A nanobody against an Asgard flavodoxin-like protein

A tyrosine was the only aromatic residue in the target site, a mostly helical patch where acidic side chains surrounded an isoleucine and several small polar residues. The target was a flavodoxin-like domain-containing protein from the Asgard group. Structures and binding outcomes alike were predictions drawn from modelled interfaces, not measurements.

Target sequence: MKVAVVYESTRGRTKAMAEAIYESVISTGAECVIFDAREFPGIDDICALALGSSTRMKRTLPMVKRLLSELPALNGLPAAAFGSYGWSGEAPDEIADRLKDLGASLIEGKPIKAKDYPSDSILDECRALGTKLASRCQ

Starting nanobody: QWQLVESGGGLVQAGGSLRLSCTASGFDFEDYMYGWYRQTAGNEREWVAFIFRNGSTNYADSVKGRFTISRDNAKNTVYLQMNSLKPEDTAVYYCAAYDKNEMEFSWGQGTPVTVSS

Modelled complex:
């Protein structure tokens, strides 16, 4: 079973966060896949999920919104939300709330958020998240 | 020819220290991320420590606070400082380089570490 990192990004900033999570997972020797939300095939054979979106117009981007509407009950699946923002960072909060409503086990108390391009400190938080997600796929 | 060579392994008593080195040749050292992994007979290789291109590090829970990974780009070398060693740390230790473009690890031949009680 694999960790999945799924994101939707407009300027590559949320993508940079997703890549940091992915690299941290594979560094532990765990299997990981990374997808643009458009291309994500679903949660079959997934043991943990990181789902991220940039915030646009105070909301989650369309493909992550669609993905969330199509997900089945998550039945305790370890999960986390993340994303970048320019003005306000509602998308990661919306994602976390929806994942919890679907029955996911949220790994982090709060989503990881980056104002503009993620700093090294924010990327280190993404790496720490990746290590936590990998530990749930043993 | 592309190569990773580990050194510094050996026999040490519990509570002791060792410093492992991994020298890379045949590629641009700065473009890669590096890790240390270990393996005991009959078991899968397990992650120990990892260092990213920007110098950030991650550690397995079992070694946090005892082991430190570092890199010296001028010497094309990755280090693993192992302190407060326990018998459970006995393994063959492997250096690995991760190529982001190929999405593959390349492995050294390993250096054995034995921690006696």
């Amino acid at each position: 079973m694999k960790v999945a990192v799924v994101y939707e990004s407009t300027r590559g900033r949320t993508k940079a966060m997703a890549e940091a999570i992915y690299e941290s997972v594979i560094s532990t020797g765990a299997e990981c896949v990374i997808f643009d939300a458009r291309e994500f095939p679903g949660i079959d054979d997934i043991c943990a999920l990181a789902l991220g979106s940039s915030t646009r117009m105070k909301r989650t981007l369309p493909m992550v919104k669609r993905l969330l509407s199509e997900l089945p009950a998550l039945n305790g699946l370890p999960a986390a939300a993340f994303g970048s923002y320019g003005w306000s960072g509602e998308a990661p909060d919306e994602i976390a709330d929806r994942l919890k409503d679907l029955g996911a086990s949220l790994i982090e108390g709060k989503p990881i958020k980056a104002k503009d391009y993620p700093s090294d400190s924010i990327l280190d938080e993404c790496r720490a998240l990746g290590t936590k997600l990998a530990s749930r796929c043993q | 020819q592309w190569q990773l060579v580990e050194s510094g392994g050996g026999l040490v008593q519990a509570g002791g220290s060792l410093r492992l080195s991994c020298t890379a040749s045949g590629f641009d050292f700065e473009d890669y991320m590096y890790g240390w992994y270990r393996q005991t007979a009959g078991n899968e290789r397990e992650w120990v420590a990892f260092i990213f291109r920007n110098g950030s590090t991650n550690y397995a829970d079992s070694v946090k606070g005892r082991f430190t990974i570092s890199r010296d780009n001028a010497k094309n070398t990755v280090y693993l400082q192992m302190n407060s060693l326990k018998p459970e740390d006995t393994a063959v230790y492997y250096c690995a380089a991760y190529d982001k473009n190929e999405m593959e690890f390349s492995w050294g031949q390993g250096t054995p570490v034995t921690v006696s009680s």

Numbering ran sequentially along each chain, with no antibody scheme. At the start, the nanobody's framework residues Y37 and W47 joined CDR2 residue F50 around target S27. Also from CDR2, F52 lay against target E23, S24 and R127, while R53, S56 and N58 made polar contacts. M33 in CDR1 touched target E23, and CDR3 covered target E19, Y22, E23 and I26. All mutations were in the nanobody.

The first design carried M33→S + K100→L + M103→K, and predicted affinity rose sharply. In CDR1, serine hydrogen-bonded to target E23, where methionine had only made contact. In CDR3, L100 exchanged the lysine's salt bridges with target E19 and E23 for packing against Y22 and E23, and K103 stayed on target Y22. Nanobody Y98 gained a hydrogen bond to target Y22 and contact with E23, while W47 lost target T131. A polar partner for the glutamate and nonpolar cover for the tyrosine may have outweighed the salt bridges, though no single mutation could be credited. All three were carried forward.

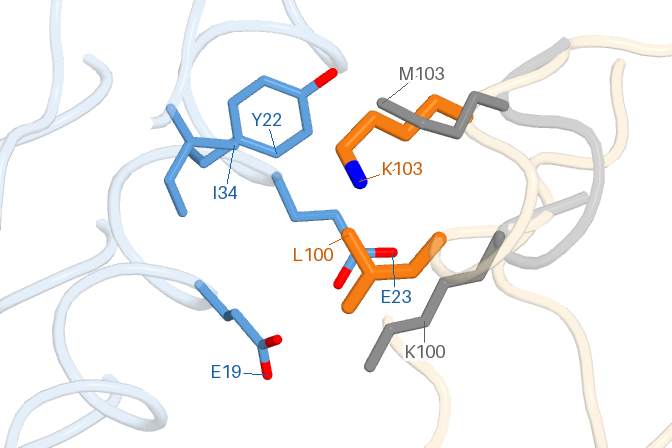
K100→L and M103→K, with old side chains gray and new ones orange, beside target E19, Y22, E23 and I34 in blue. Each close-up shows one of several predicted models, with close polar atoms joined by dashes; the discussion ignores those that don't recur across predictions.

With Y98→F in CDR3, the modelled interface improved. Removing the hydroxyl ended the hydrogen bond to target Y22, but the ring now packed against that tyrosine as well as E23 and I26. Nanobody L100 lost its contact with target E23. Ring packing seemed more useful here than the polar bond, and this design became the running best.

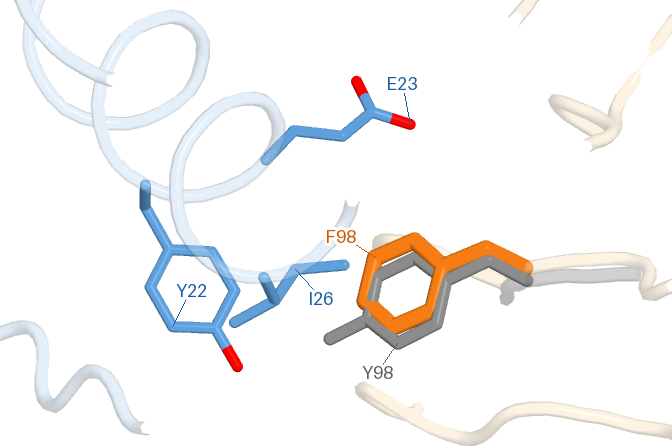
Y98→F beside target Y22, E23 and I26.

F52→Y + N54→H + N58→Y, all in CDR2, was predicted to be strongly deleterious. Y52 kept target E23 and R127 but lost S24. H54 had no consistent partner, where asparagine had grazed target D120, D124 and R127. Y58 traded a hydrogen bond to target T131 for one to the D124 backbone, and leaned on R127. The larger side chains may have fitted poorly, but their effects could not be separated. None was kept.

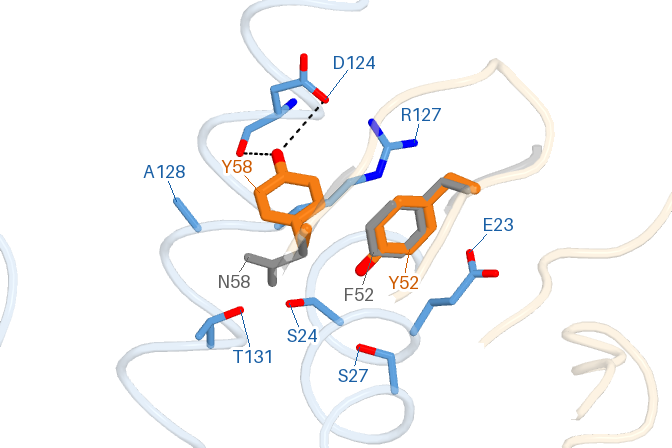
F52→Y and N58→Y near target E23, S24, D124, R127 and T131.

F52→L lowered predicted affinity steeply. Leucine touched target E23 and S27 but no longer reached S24 or R127. Nanobody Y37 and S56 also lost their hydrogen bonds to the target's S27 backbone and D124, and new contacts from W47 and N58 did not compensate. The broad phenyl ring probably spanned the two target helices in a way leucine could not.

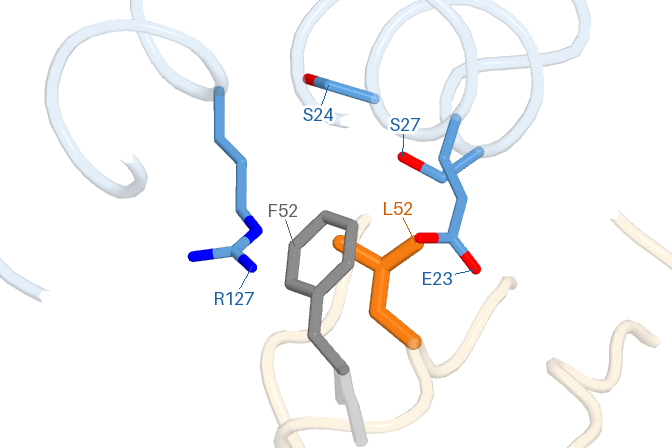
F52→L among target E23, S24, S27 and R127.

After F50→T in CDR2, the modelled interface deteriorated badly. Threonine retained contact with target S27 and added a hydrogen bond to it. However, nanobody Y37 and W47 stopped packing against that serine, and F98 lost target Y22 while gaining S27. The new bond was apparently a poor exchange for the aromatic cluster's original fit.

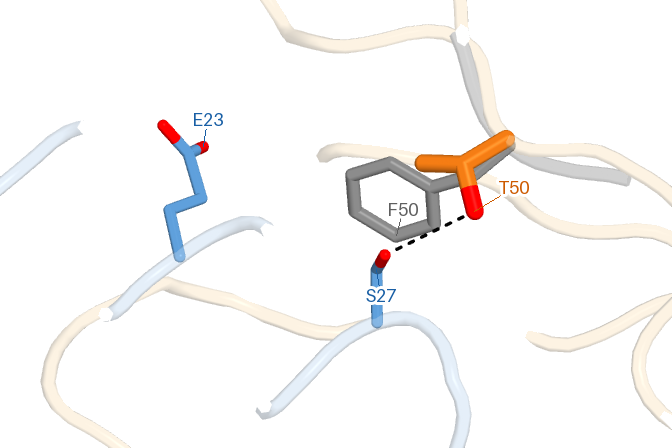
F50→T beside target E23 and S27.

K103→V in CDR3 was expected to reduce affinity greatly. In the running best, the lysine lay along target Y22 and the strand residue I34, whereas valine only brushed Y22. Packing of nanobody F98 on target Y22, and of Y37 on target S27, also disappeared. A short, branched side chain seemed to lack the necessary reach.

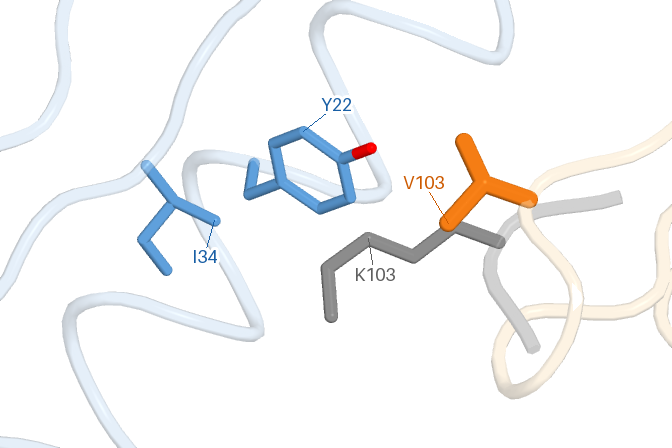
K103→V next to target Y22 and I34.

Predicted affinity also fell far with K103→W. Tryptophan contacted target E19 and Y22 but not I34, and nanobody F98 and L100 both came off Y22. The bulky ring may have displaced its neighbours from the tyrosine. Like valine, it also removed a positive charge near an acidic helix.

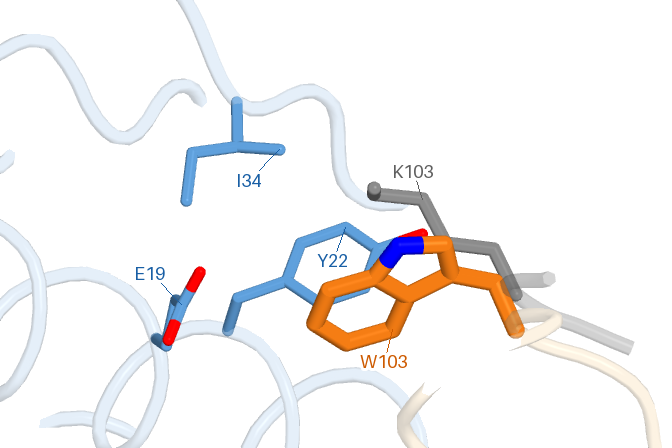
K103→W with target E19, Y22 and I34.

F52→V was predicted to be highly deleterious. The model gave no reliable placement for the nanobody, so no new contacts could be read. Valine was presumably too short to replace the ring's packing across target E23, S24 and R127, in line with the leucine result.

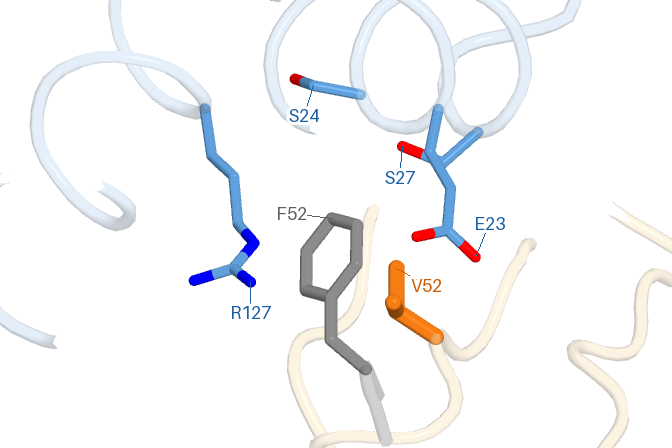
F52→V near target E23, S24, S27 and R127.

F52→E likewise brought a large drop in predicted affinity and left the binding geometry uncertain. Although target R127 offered a positive charge, the glutamate would also have sat near target E23, and it lacked the flat packing surface of phenylalanine.

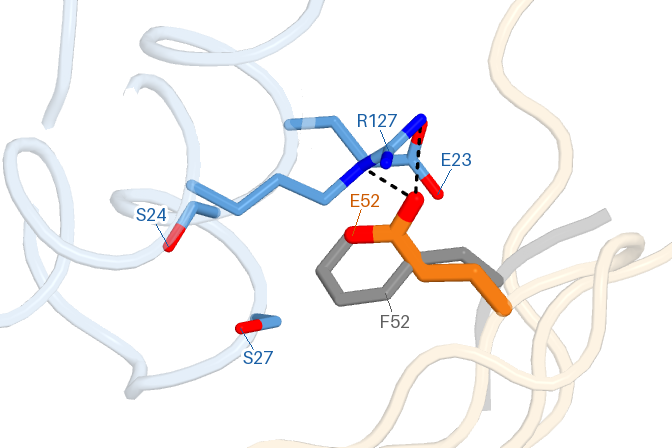
F52→E near target E23, S24, S27 and R127.

N58→L was predicted to be neutral. The hydrogen bond to target T131 gave way to packing on S24 and T131, and nanobody N54 gained a hydrogen bond to target D120. This CDR2 position appeared to accept either polar or nonpolar contact from a medium-sized side chain. The running best kept N58.

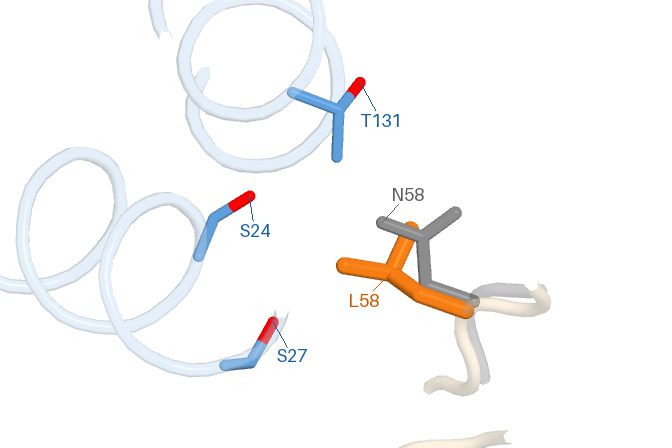
N58→L beside target S24, S27 and T131.

K103→R left predicted affinity about unchanged, and lysine was retained. Arginine kept target Y22 without disturbing its nanobody neighbours. It lost target I34, which suggested that this contact was dispensable. Set against valine and tryptophan, the result pointed to a preference for a long, flexible, positive side chain, although shape and charge were not tested separately.

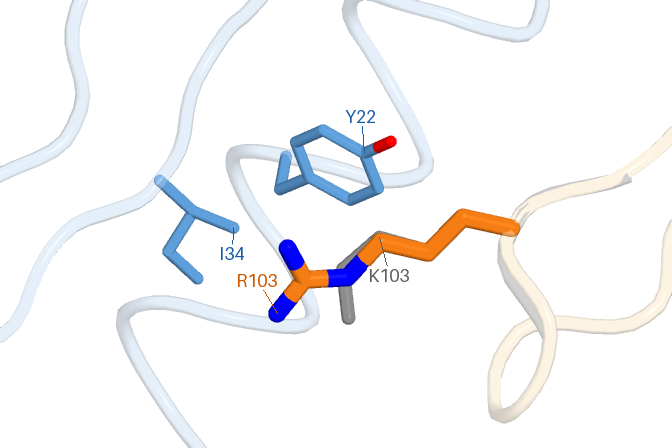
K103→R next to target Y22 and I34.

With F105→D in CDR3, the modelled interface deteriorated severely. Phenylalanine had rested on target I26, and the variant yielded no dependable complex. A small charged group was probably a poor partner for that hydrocarbon side chain.

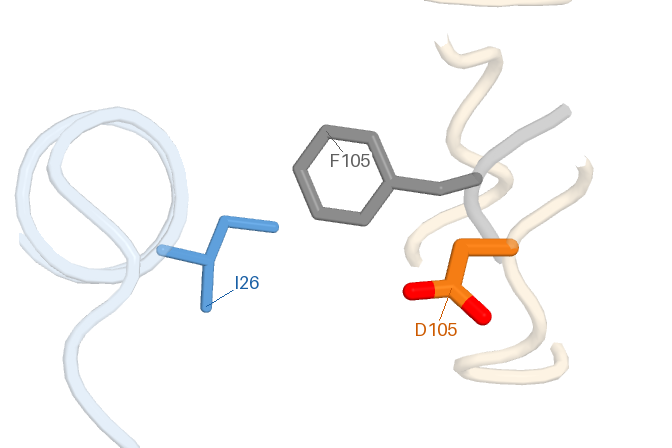
F105→D beside target I26.

F105→V was also expected to reduce affinity sharply, again without a trustworthy bound arrangement. Since valine is nonpolar, hydrophobicity alone seemed insufficient, and covering target I26 probably took the size or shape of the ring.

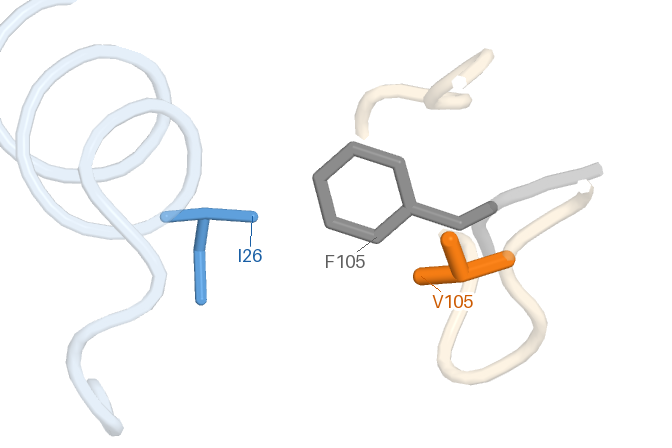
F105→V beside target I26.

The CDR2 combination F52→E + R53→K + N54→D sent predicted affinity far down, and the nanobody could not be placed with confidence. In the running best, R53 had only skimmed target E23, and N54 had been similarly peripheral. F52→E had been very damaging alone and could have explained the result, though an aspartate near target D120 and D124 may have added repulsion.

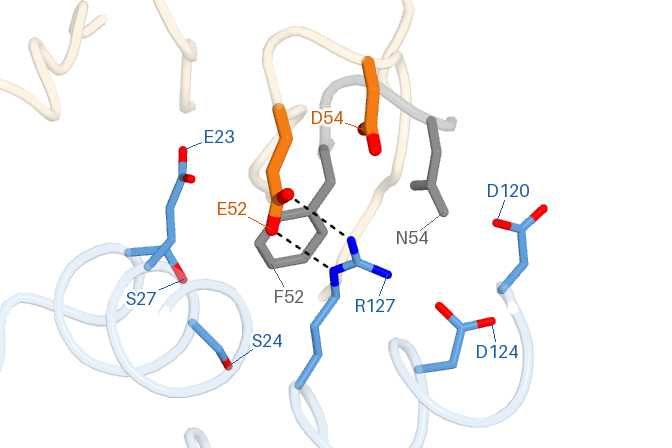
F52→E and N54→D near target E23, S24, D120, D124 and R127.

For N54→Y, predicted affinity fell. The asparagine's faint contacts with target D120, D124 and R127 were lost, and tyrosine found no lasting partner. Such marginal contacts did not really explain the decline.

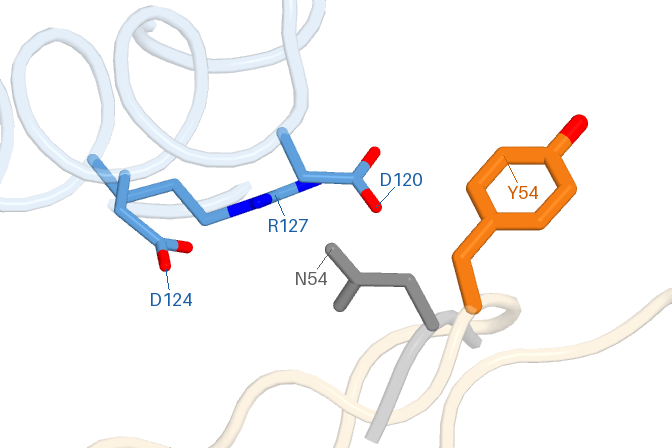
N54→Y with target D120, D124 and R127.

F50→R + N54→S + F105→K was predicted to be strongly deleterious, and no credible binding mode emerged. Charged side chains replaced the rings that had covered target S27 and I26. Earlier single mutations made both ring losses plausible causes, but the share of each, and of S54, remained unknown.

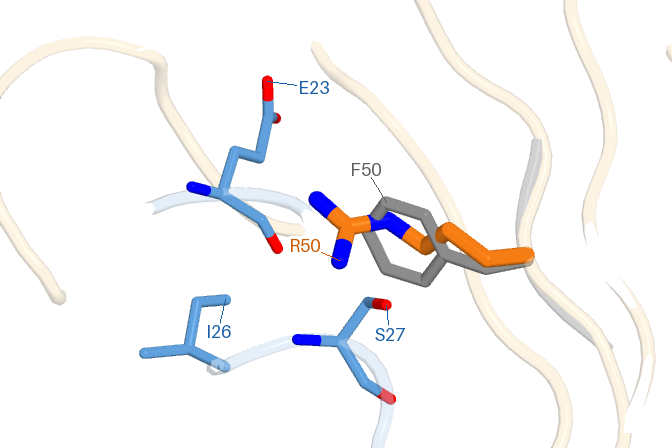
F50→R, with the variant laid onto the earlier design's pose, near target E23, I26 and S27.

The best design overall was the second, carrying M33→S + Y98→F + K100→L + M103→K. Its interface was modelled with confidence, and its predicted affinity was far above that of the start.

Final nanobody: QWQLVESGGGLVQAGGSLRLSCTASGFDFEDYSYGWYRQTAGNEREWVAFIFRNGSTNYADSVKGRFTISRDNAKNTVYLQMNSLKPEDTAVYYCAAFDLNEKEFSWGQGTPVTVSS

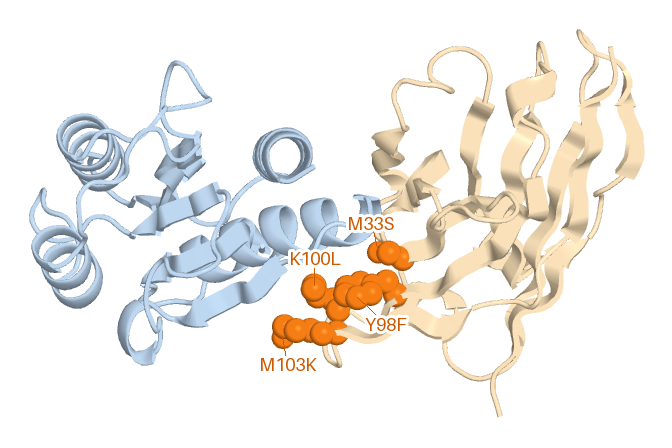
The final complex, with the target pale blue, the nanobody pale orange and the side chains that differ from the start as orange spheres.

Against this target, the predictions favored aromatic cover along the helix bearing Y22 to T28. Nanobody Y37, W47 and F50 surrounded target S27, F52 spanned target E23, S24 and R127, and F98 and F105 covered target I26. Around target Y22, they favored phenylalanine over tyrosine at nanobody position 98, and lysine or arginine at 103. The small hydrogen-bond donor S33 and the nonpolar L100 were supported only as part of a combined change. Nanobody S56 and N58 supplied hydrogen bonds to target D124 and T131, although leucine served about equally at 58. The predictions argued against smaller or charged replacements for the rings at 50, 52 and 105, against valine or tryptophan at 103, and against tyrosine at 54.